# Fitting a nanobody to the loops of a bacterial peptidase domain

How does a binder grip a surface where exposed backbone, acidic side chains and greasy patches sit side by side? Polar groups need new partners when they give up water, while nonpolar ones need a matching shape. That is the problem posed by this site on a peptidase S24/S26A/S26B/S26C domain-containing protein from Erythrobacteraceae.

The target sequence: MLELGYGMGGTFLDGVDPGEVIEHFPRAFVRMFTSAPEQLLCFSHGIGDSMYPTIGDRDVLLIDRSRDTISVNDQIWVLSVGGIGMVKRVRMGGGKVTLLSDNENVPDYDPGDDELQIIGRVVAVVRRI

The starting nanobody: QVQLVESGGGLVQAGGSLRLSCAVSGRTISSLSMGWFRQAPGKEREFVAGIMKPSRIIYVADSAKGRFTISRDNAKNSVYLQMDSLKPEDTALYYCAASSSNSSFNFEDEDSYDYWGQGTQVTVSS

This is the structural model for those sequences.
Amino acid sequence: MLELGYGMGGTFLDGVDPGEVIEHFPRAFVRMFTSAPEQLLCFSHGIGDSMYPTIGDRDVLLIDRSRDTISVNDQIWVLSVGGIGMVKRVRMGGGKVTLLSDNENVPDYDPGDDELQIIGRVVAVVRRI
Amino acid sequence: QVQLVESGGGLVQAGGSLRLSCAVSGRTISSLSMGWFRQAPGKEREFVAGIMKPSRIIYVADSAKGRFTISRDNAKNSVYLQMDSLKPEDTALYYCAASSSNSSFNFEDEDSYDYWGQGTQVTVSS
């Protein structure tokens, strides 16, 4: 069994106290998605609909914080942009970084002048159907 | 007084490898977006690869994808360009460049970069 904390060890989406939430996940399940050390893994929930249908509200996200480098397009990342946490698909093209919303009704985000901080890569989404 | 000094250029046979280094002084490298550019004889200078501050968001030109790798070593205040599977068309003067600002930053745009090195020559023989 692996012990995973909620979020990144702090509140990144506001309104959650993550320091005291630890859940147990079967090792075999987690190892289907990542080989990262346990202390670099966390879980979270989908918030809002900007990544719908890829991520739904209340989906469980498995986040790999050992992934600190974005060099491959179209993966899903947890980021802080100007101090505001978000979950986006990241694309680099024409020399620019764009934060894509999978929901066609939600505009893509241009970070502009804001600093982009990498929190981790979303390596699994678990949905109750 | 940010200064950039490139090293590691030289003569290499096609299919070989070189590692370029860019030593940065005057500012902590984590506060800079870094880029590698190159200029072949008779051609315009072109973007090769870059890494955006403060995190590690990496962008590589199509001509270098899969062959060149950019990396940053904060402890040595340096950025590197690992060049593998070199081709004669990679022959150029390679420049390190840096930007202290994210304002209107574009990896490929020379005007985004505030500081430039003098360049290091890479020559790939057939």
């Amino acid at each position: 069994m692996l012990e995973l904390g909620y979020g990144m060890g702090g509140t990144f989406l506001d309104g959650v106290d993550p320091g005291e939430v630890i859940e147990h996940f079967p090792r075999a399940f987690v190892r289907m998605f990542t080989s990262a050390p346990e202390q670099l893994l966390c879980f979270s929930h989908g918030i809002g609909d900007s990544m719908y249908p890829t991520i739904g509200d209340r989906d469980v996200l498995l986040i790999d914080r050992s992934r600190d480098t974005i060099s491959v397009n179209d993966q899903i990342w947890v980021l802080s942009v100007g101090g505001i946490g978000m979950v986006k698909r990241v694309r680099m093209g024409g020399g620019k970084v764009t934060l894509l919303s999978d929901n066609e009704n939600v505009p893509d985000y241009d970070p502009g002048d804001d600093e982009l901080q990498i929190i981790g890569r979303v390596v699994a989404v678990v949905r109750r159907i | 007084q940010v200064q950039l000094v490139e090293s590691g250029g030289g003569l290499v046979q096609a299919g070989g490898s070189l590692r370029l280094s860019c030593a940065v002084s005057g500012r902590t490298i984590s506060s800079l977006s870094m880029g590698w550019f190159r200029q072949a004889p008779g051609k315009e200078r072109e973007f090769v690869a870059g890494i955006m501050k403060p995190s590690r968001i990496i962008y590589v030109a199509d001509s270098a994808k899969g062959r060149f790798t950019i990396s940053r070593d904060n402890a040595k205040n340096s950025v590197y360009l690992q060049m593998d599977s070199l081709k004669p068309e990679d022959t150029a003067l390679y420049y390190c460049a840096a930007s202290s600002s994210n304002s209107s930053f574009n990896f490929e745009d020379e005007d985004s970069y505030d500081y430039w090195g003098q360049g290091t020559q890479v020559t790939v023989s057939s």

Numbering runs sequentially along each chain, with no antibody scheme. All structures and shifts in binding here are computed, and none has been checked by experiment.

The nanobody starts with its CDR2 loop lying against the target around Ile70, Met92 and Leu116, and its CDR3 loop reaching target Gly95 and Asp113. Each candidate mutates the current lead, initially this starting design, and is compared with it.

1. What does I58G do in CDR2? Result: predicted binding is far weaker. Binder Ile58 rests against target Thr69 and Ser71 and forms a backbone hydrogen bond with Ile70. With glycine, no reliable complex emerges. Glycine could still make that bond, so the likely costs are lost packing and a floppier backbone.

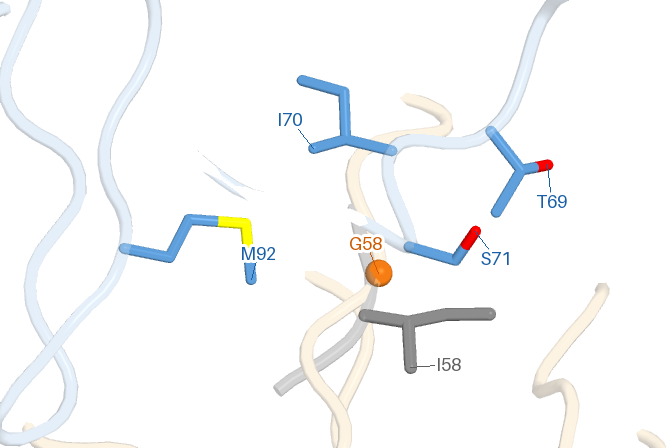
I58G beside target Thr69, Ile70 and Ser71, with the old side chain in gray, the new residue in orange and the target in blue. Only one of the repeated predictions is pictured each time, with dashes for its possible hydrogen bonds; the description keeps to bonds found in a majority of the models.

2. How does R56K in CDR2 fare with N102S in CDR3? Result: the pair comes out behind in the prediction. Lysine keeps arginine's salt bridge to target Asp68, but serine only grazes target Asp113, where asparagine sat snugly. Binder Ser55 also loses its hydrogen bond to the backbone of target Ile118. Either mutation could be responsible.

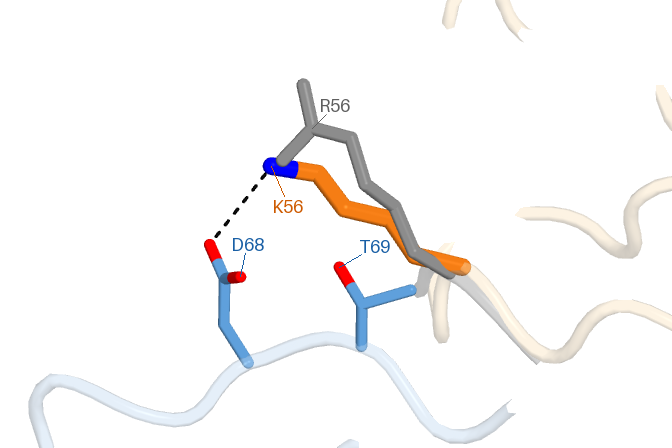
R56K with target Asp68 and Thr69.

3. What follows from F105N in CDR3? Result: it is predicted to diminish binding sharply. Binder Phe105 only brushes target Gly95 and Lys96, yet the mutant cannot be placed with confidence. Such light contact does not explain the loss; the ring may support the loop's own shape.

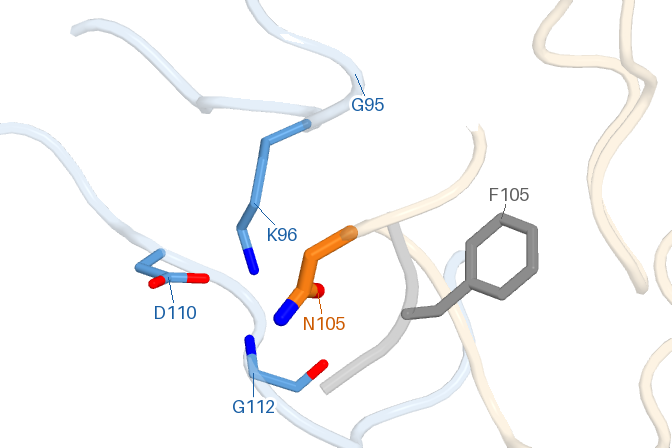
F105N laid onto the earlier design's pose, near target Gly95 and Lys96.

4. What about N102Y in CDR3? Result: predicted binding is weaker. Tyrosine keeps asparagine's contact with target Asp113 and adds packing and a hydrogen bond to Glu115. Elsewhere, binder Ile57 reaches target Val97, while binder Ser55 loses its bond to target Ile118. The larger ring may shift the interface at a cost its new contacts do not repay.

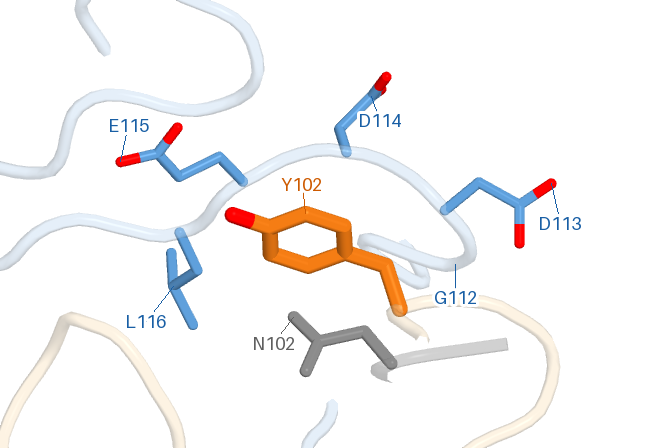
N102Y with target Asp113, Asp114 and Glu115.

5. How does I57W change things in CDR2? Result: the candidate falls far behind in the prediction. Binder Ile57 nestles among target Ile70, Met92 and Leu116, whereas the tryptophan version finds no convincing placement. A broad, rigid ring is probably too bulky for this hydrophobic hollow.

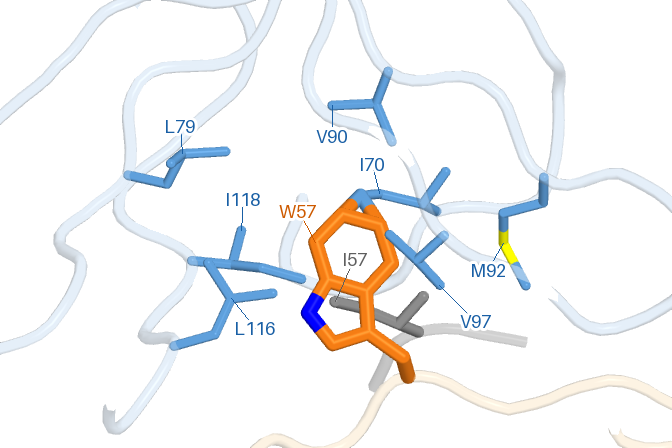
I57W among target Ile70, Met92, Val97 and Leu116.

6. What happens with I29V in CDR1? Result: it is predicted to boost binding, and this candidate becomes the current lead. Neither residue touches the target steadily, so the effect is presumably indirect. Binder Ser103 gains a hydrogen bond to target Asp113, and binder Glu108 meets target Gly94. Meanwhile, binder Met52 eases off target Val97, and binder Tyr59 lets go of target Gly93 and Gly94. These trades offer no clear explanation.

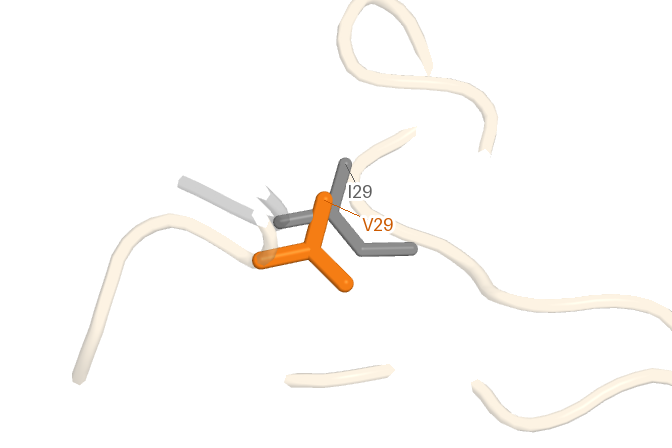
I29V, with no target residue close enough to draw.

7. How do P54R and R56K work together in CDR2? Result: predicted binding is much weaker. Arginine touches target Glu115 as proline did, and lysine preserves the bridge to target Asp68. However, binder Ser55 loses its bonds to the backbone of target Leu116 and Ile118, and binder Lys53 switches from target Glu115 to Asp113. Removing proline may loosen the loop, though this pair cannot isolate that effect.

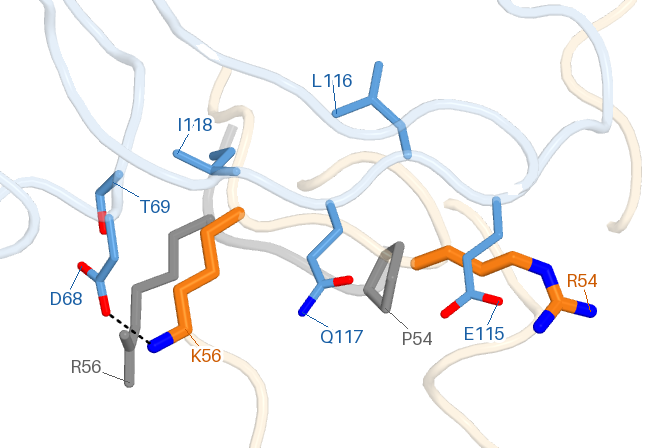
P54R and R56K with target Asp68, Thr69 and Glu115 through Ile118.

8. What does I57F do in CDR2? Result: it is predicted to diminish binding greatly. Isoleucine's fit against target Ile70, Met92 and Leu116 gives way to an uncertain complex. With phenylalanine faring like tryptophan, the hollow appears to select for shape as well as greasiness.

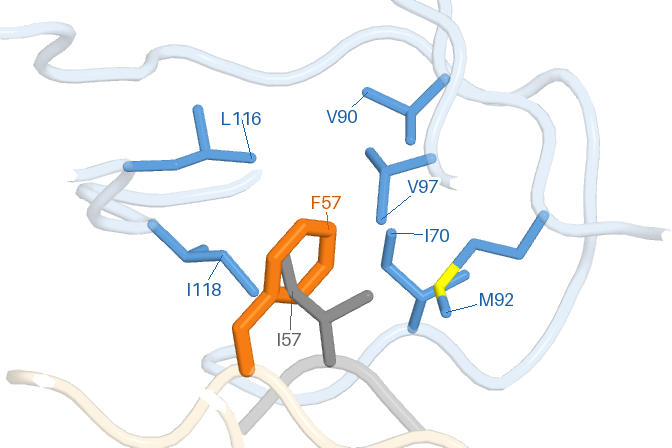
I57F among target Ile70, Met92, Val97 and Leu116.

9. What comes of R56L in CDR2 plus S103D in CDR3? Result: the pair lands far behind in the prediction, with no dependable bound arrangement. Leucine cannot reproduce arginine's salt bridge to target Asp68. Aspartate puts a negative charge where serine bonded to target Asp113, inviting repulsion. Either or both could account for the drop.

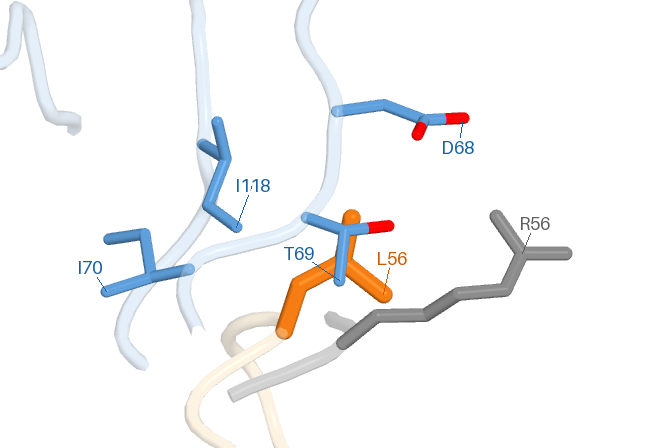
R56L laid onto the earlier design's pose, near target Asp68, Thr69 and Ile70.

10. What does the charge reversal E108R do in CDR3? Result: predicted binding is essentially unchanged, and the current lead stays. Arginine lies against target Gly94 and Gly95 just as glutamate does, and binder Pro54 picks up contact with target Gln117. Charge seems to matter little beside these glycines.

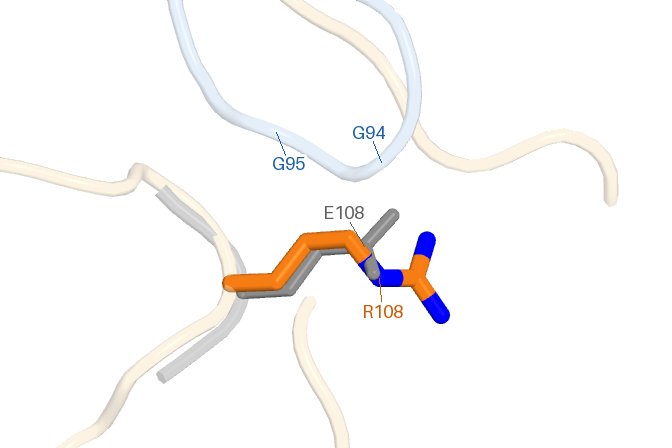
E108R beside target Gly94 and Gly95.

11. How does F105N fare now that I29V is in place? Result: predicted binding is again far weaker. Binder Phe105 merely skims target Gly95, but asparagine leaves the complex unresolved. The repeat is consistent with a structural role for this ring in CDR3.

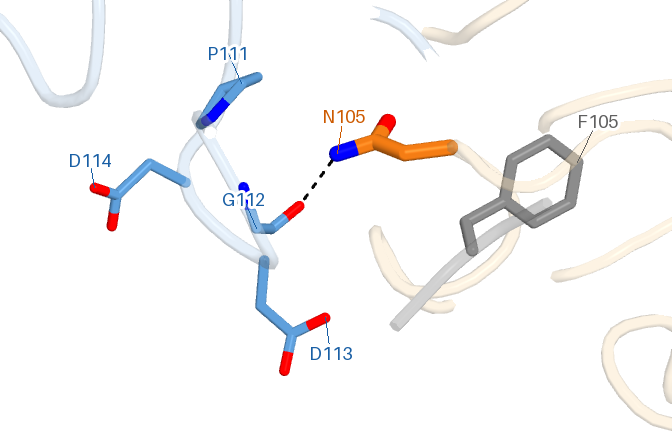
F105N with target Pro111 through Asp114.

12. What if R56L in CDR2 accompanies F105R in CDR3? Result: the combination is predicted to diminish binding steeply, and it yields no trustworthy placement. It removes both the bridge to target Asp68 and the ring near target Gly95. The F105N candidates suggest that losing the ring could suffice, so leucine's share is unknown.

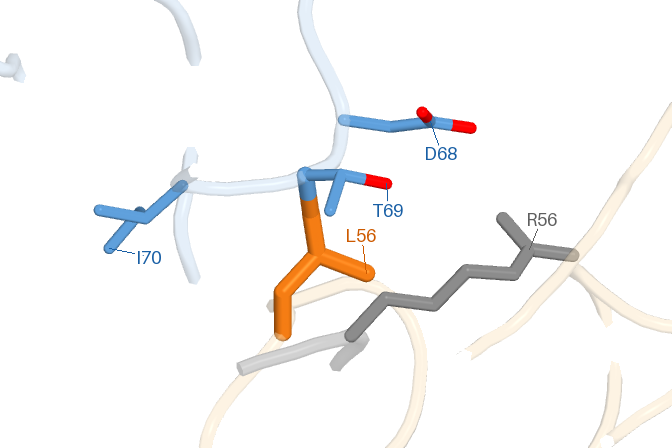
R56L with target Asp68, Thr69 and Ile70.

13. What do M52W and S55V bring to CDR2? Result: the candidate comes out ahead in the prediction and becomes the current lead. Tryptophan presses on target Val97, which methionine hardly reached. Valine trades serine's hydrogen bonds for packing along target Leu116, Gln117 and Ile118. Binder Lys53 moves its salt bridge from target Glu115 to Asp113, which also gains a hydrogen bond from binder Ser101, and binder Ile57 shifts from target Leu116 to Val97. Better nonpolar burial is a plausible reason, but neither mutation can claim the gain alone.

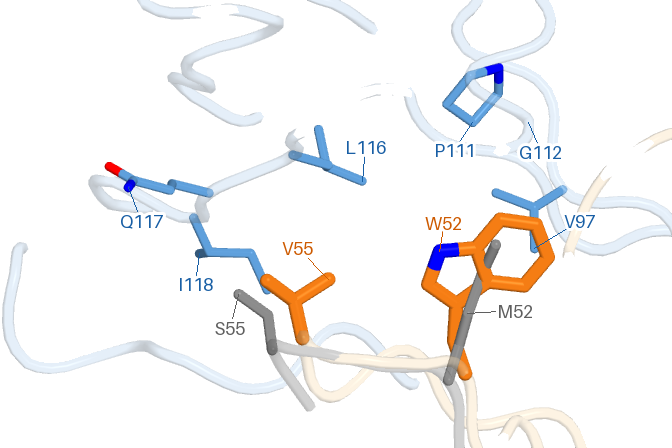
M52W and S55V with target Val97, Leu116, Gln117 and Ile118.

14. How does Y59L in CDR2 combine with F107T in CDR3? Result: predicted binding is much weaker. Binder Tyr59 leans on target Met92, and it joins binder Phe107 in covering target Gly95 and bonding to its backbone. The mutant has no credible docking geometry. Leucine lacks tyrosine's hydroxyl and threonine is far smaller than phenylalanine, so either may loosen the hold on this loop.

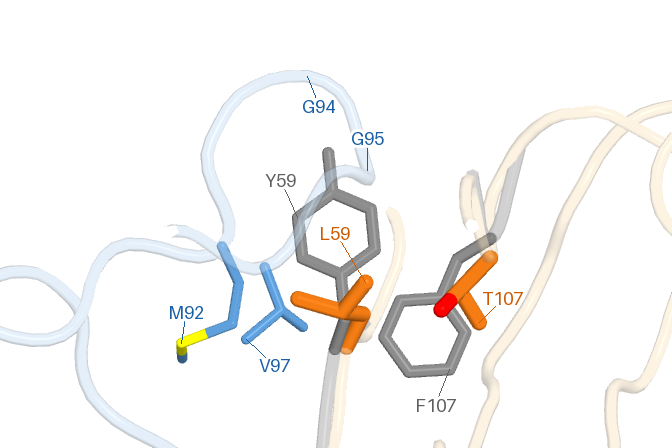
Y59L and F107T laid onto the earlier design's pose, near target Met92, Gly94 and Gly95.

15. What is the effect of K53V in CDR2 with E108R in CDR3? Result: the pair comes out far behind in the prediction and cannot be positioned reliably. Binder Glu108 touches target Gly95, while binder Lys53 makes a salt bridge to target Asp113 that valine cannot. Since E108R alone is neutral in an earlier lead, losing lysine is the likelier cause.

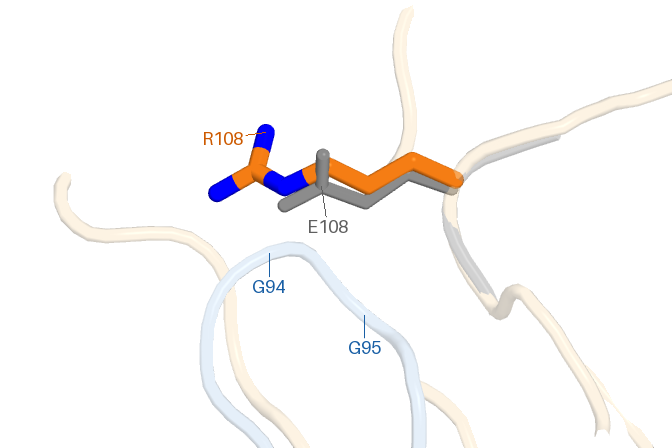
E108R laid onto the earlier design's pose, beside target Gly94 and Gly95.

The best design overall is candidate 13, which carries I29V, M52W and S55V. Its modelled interface is confident, and its predicted binding is far stronger than the starting nanobody's.

Its sequence: QVQLVESGGGLVQAGGSLRLSCAVSGRTVSSLSMGWFRQAPGKEREFVAGIWKPVRIIYVADSAKGRFTISRDNAKNSVYLQMDSLKPEDTALYYCAASSSNSSFNFEDEDSYDYWGQGTQVTVSS

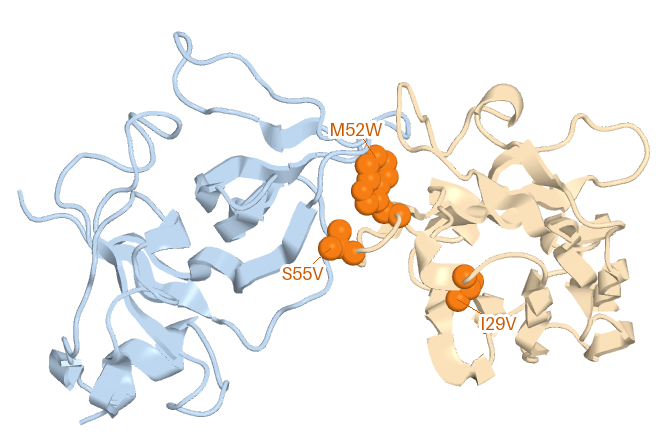
The final complex, with the target pale blue, the binder pale orange and the side chains changed by I29V, M52W and S55V as orange spheres.

So what does this target want? The predictions favor a CDR2 whose Arg56 and Ile58 pair backbone to backbone with target Ile70, while a compact, branched Ile57 on the binder sits among target Ile70, Met92 and Val97. They also favor nonpolar Trp52 and Val55 together on the binder, covering target Val97 and the Leu116 to Ile118 strand.

Around that core, the predictions favor positive or neutral polar partners for target Asp113, supplied by binder Lys53, Ser101 and Asn102. The target's Gly94 and Gly95 are held through their backbone by binder Tyr59, Asn106 and Phe107, with either charge tolerated at binder position 108. Binder Val29 and Phe105 are preferred despite little direct contact.

On the binder, the predictions argue against aromatic rings at 57, glycine at 58, tyrosine at 102 and asparagine at 105. Less certainly, because the mutations come in pairs, they discourage an acid at 103 and replacing Lys53, Pro54, Arg56, Tyr59 or Phe107.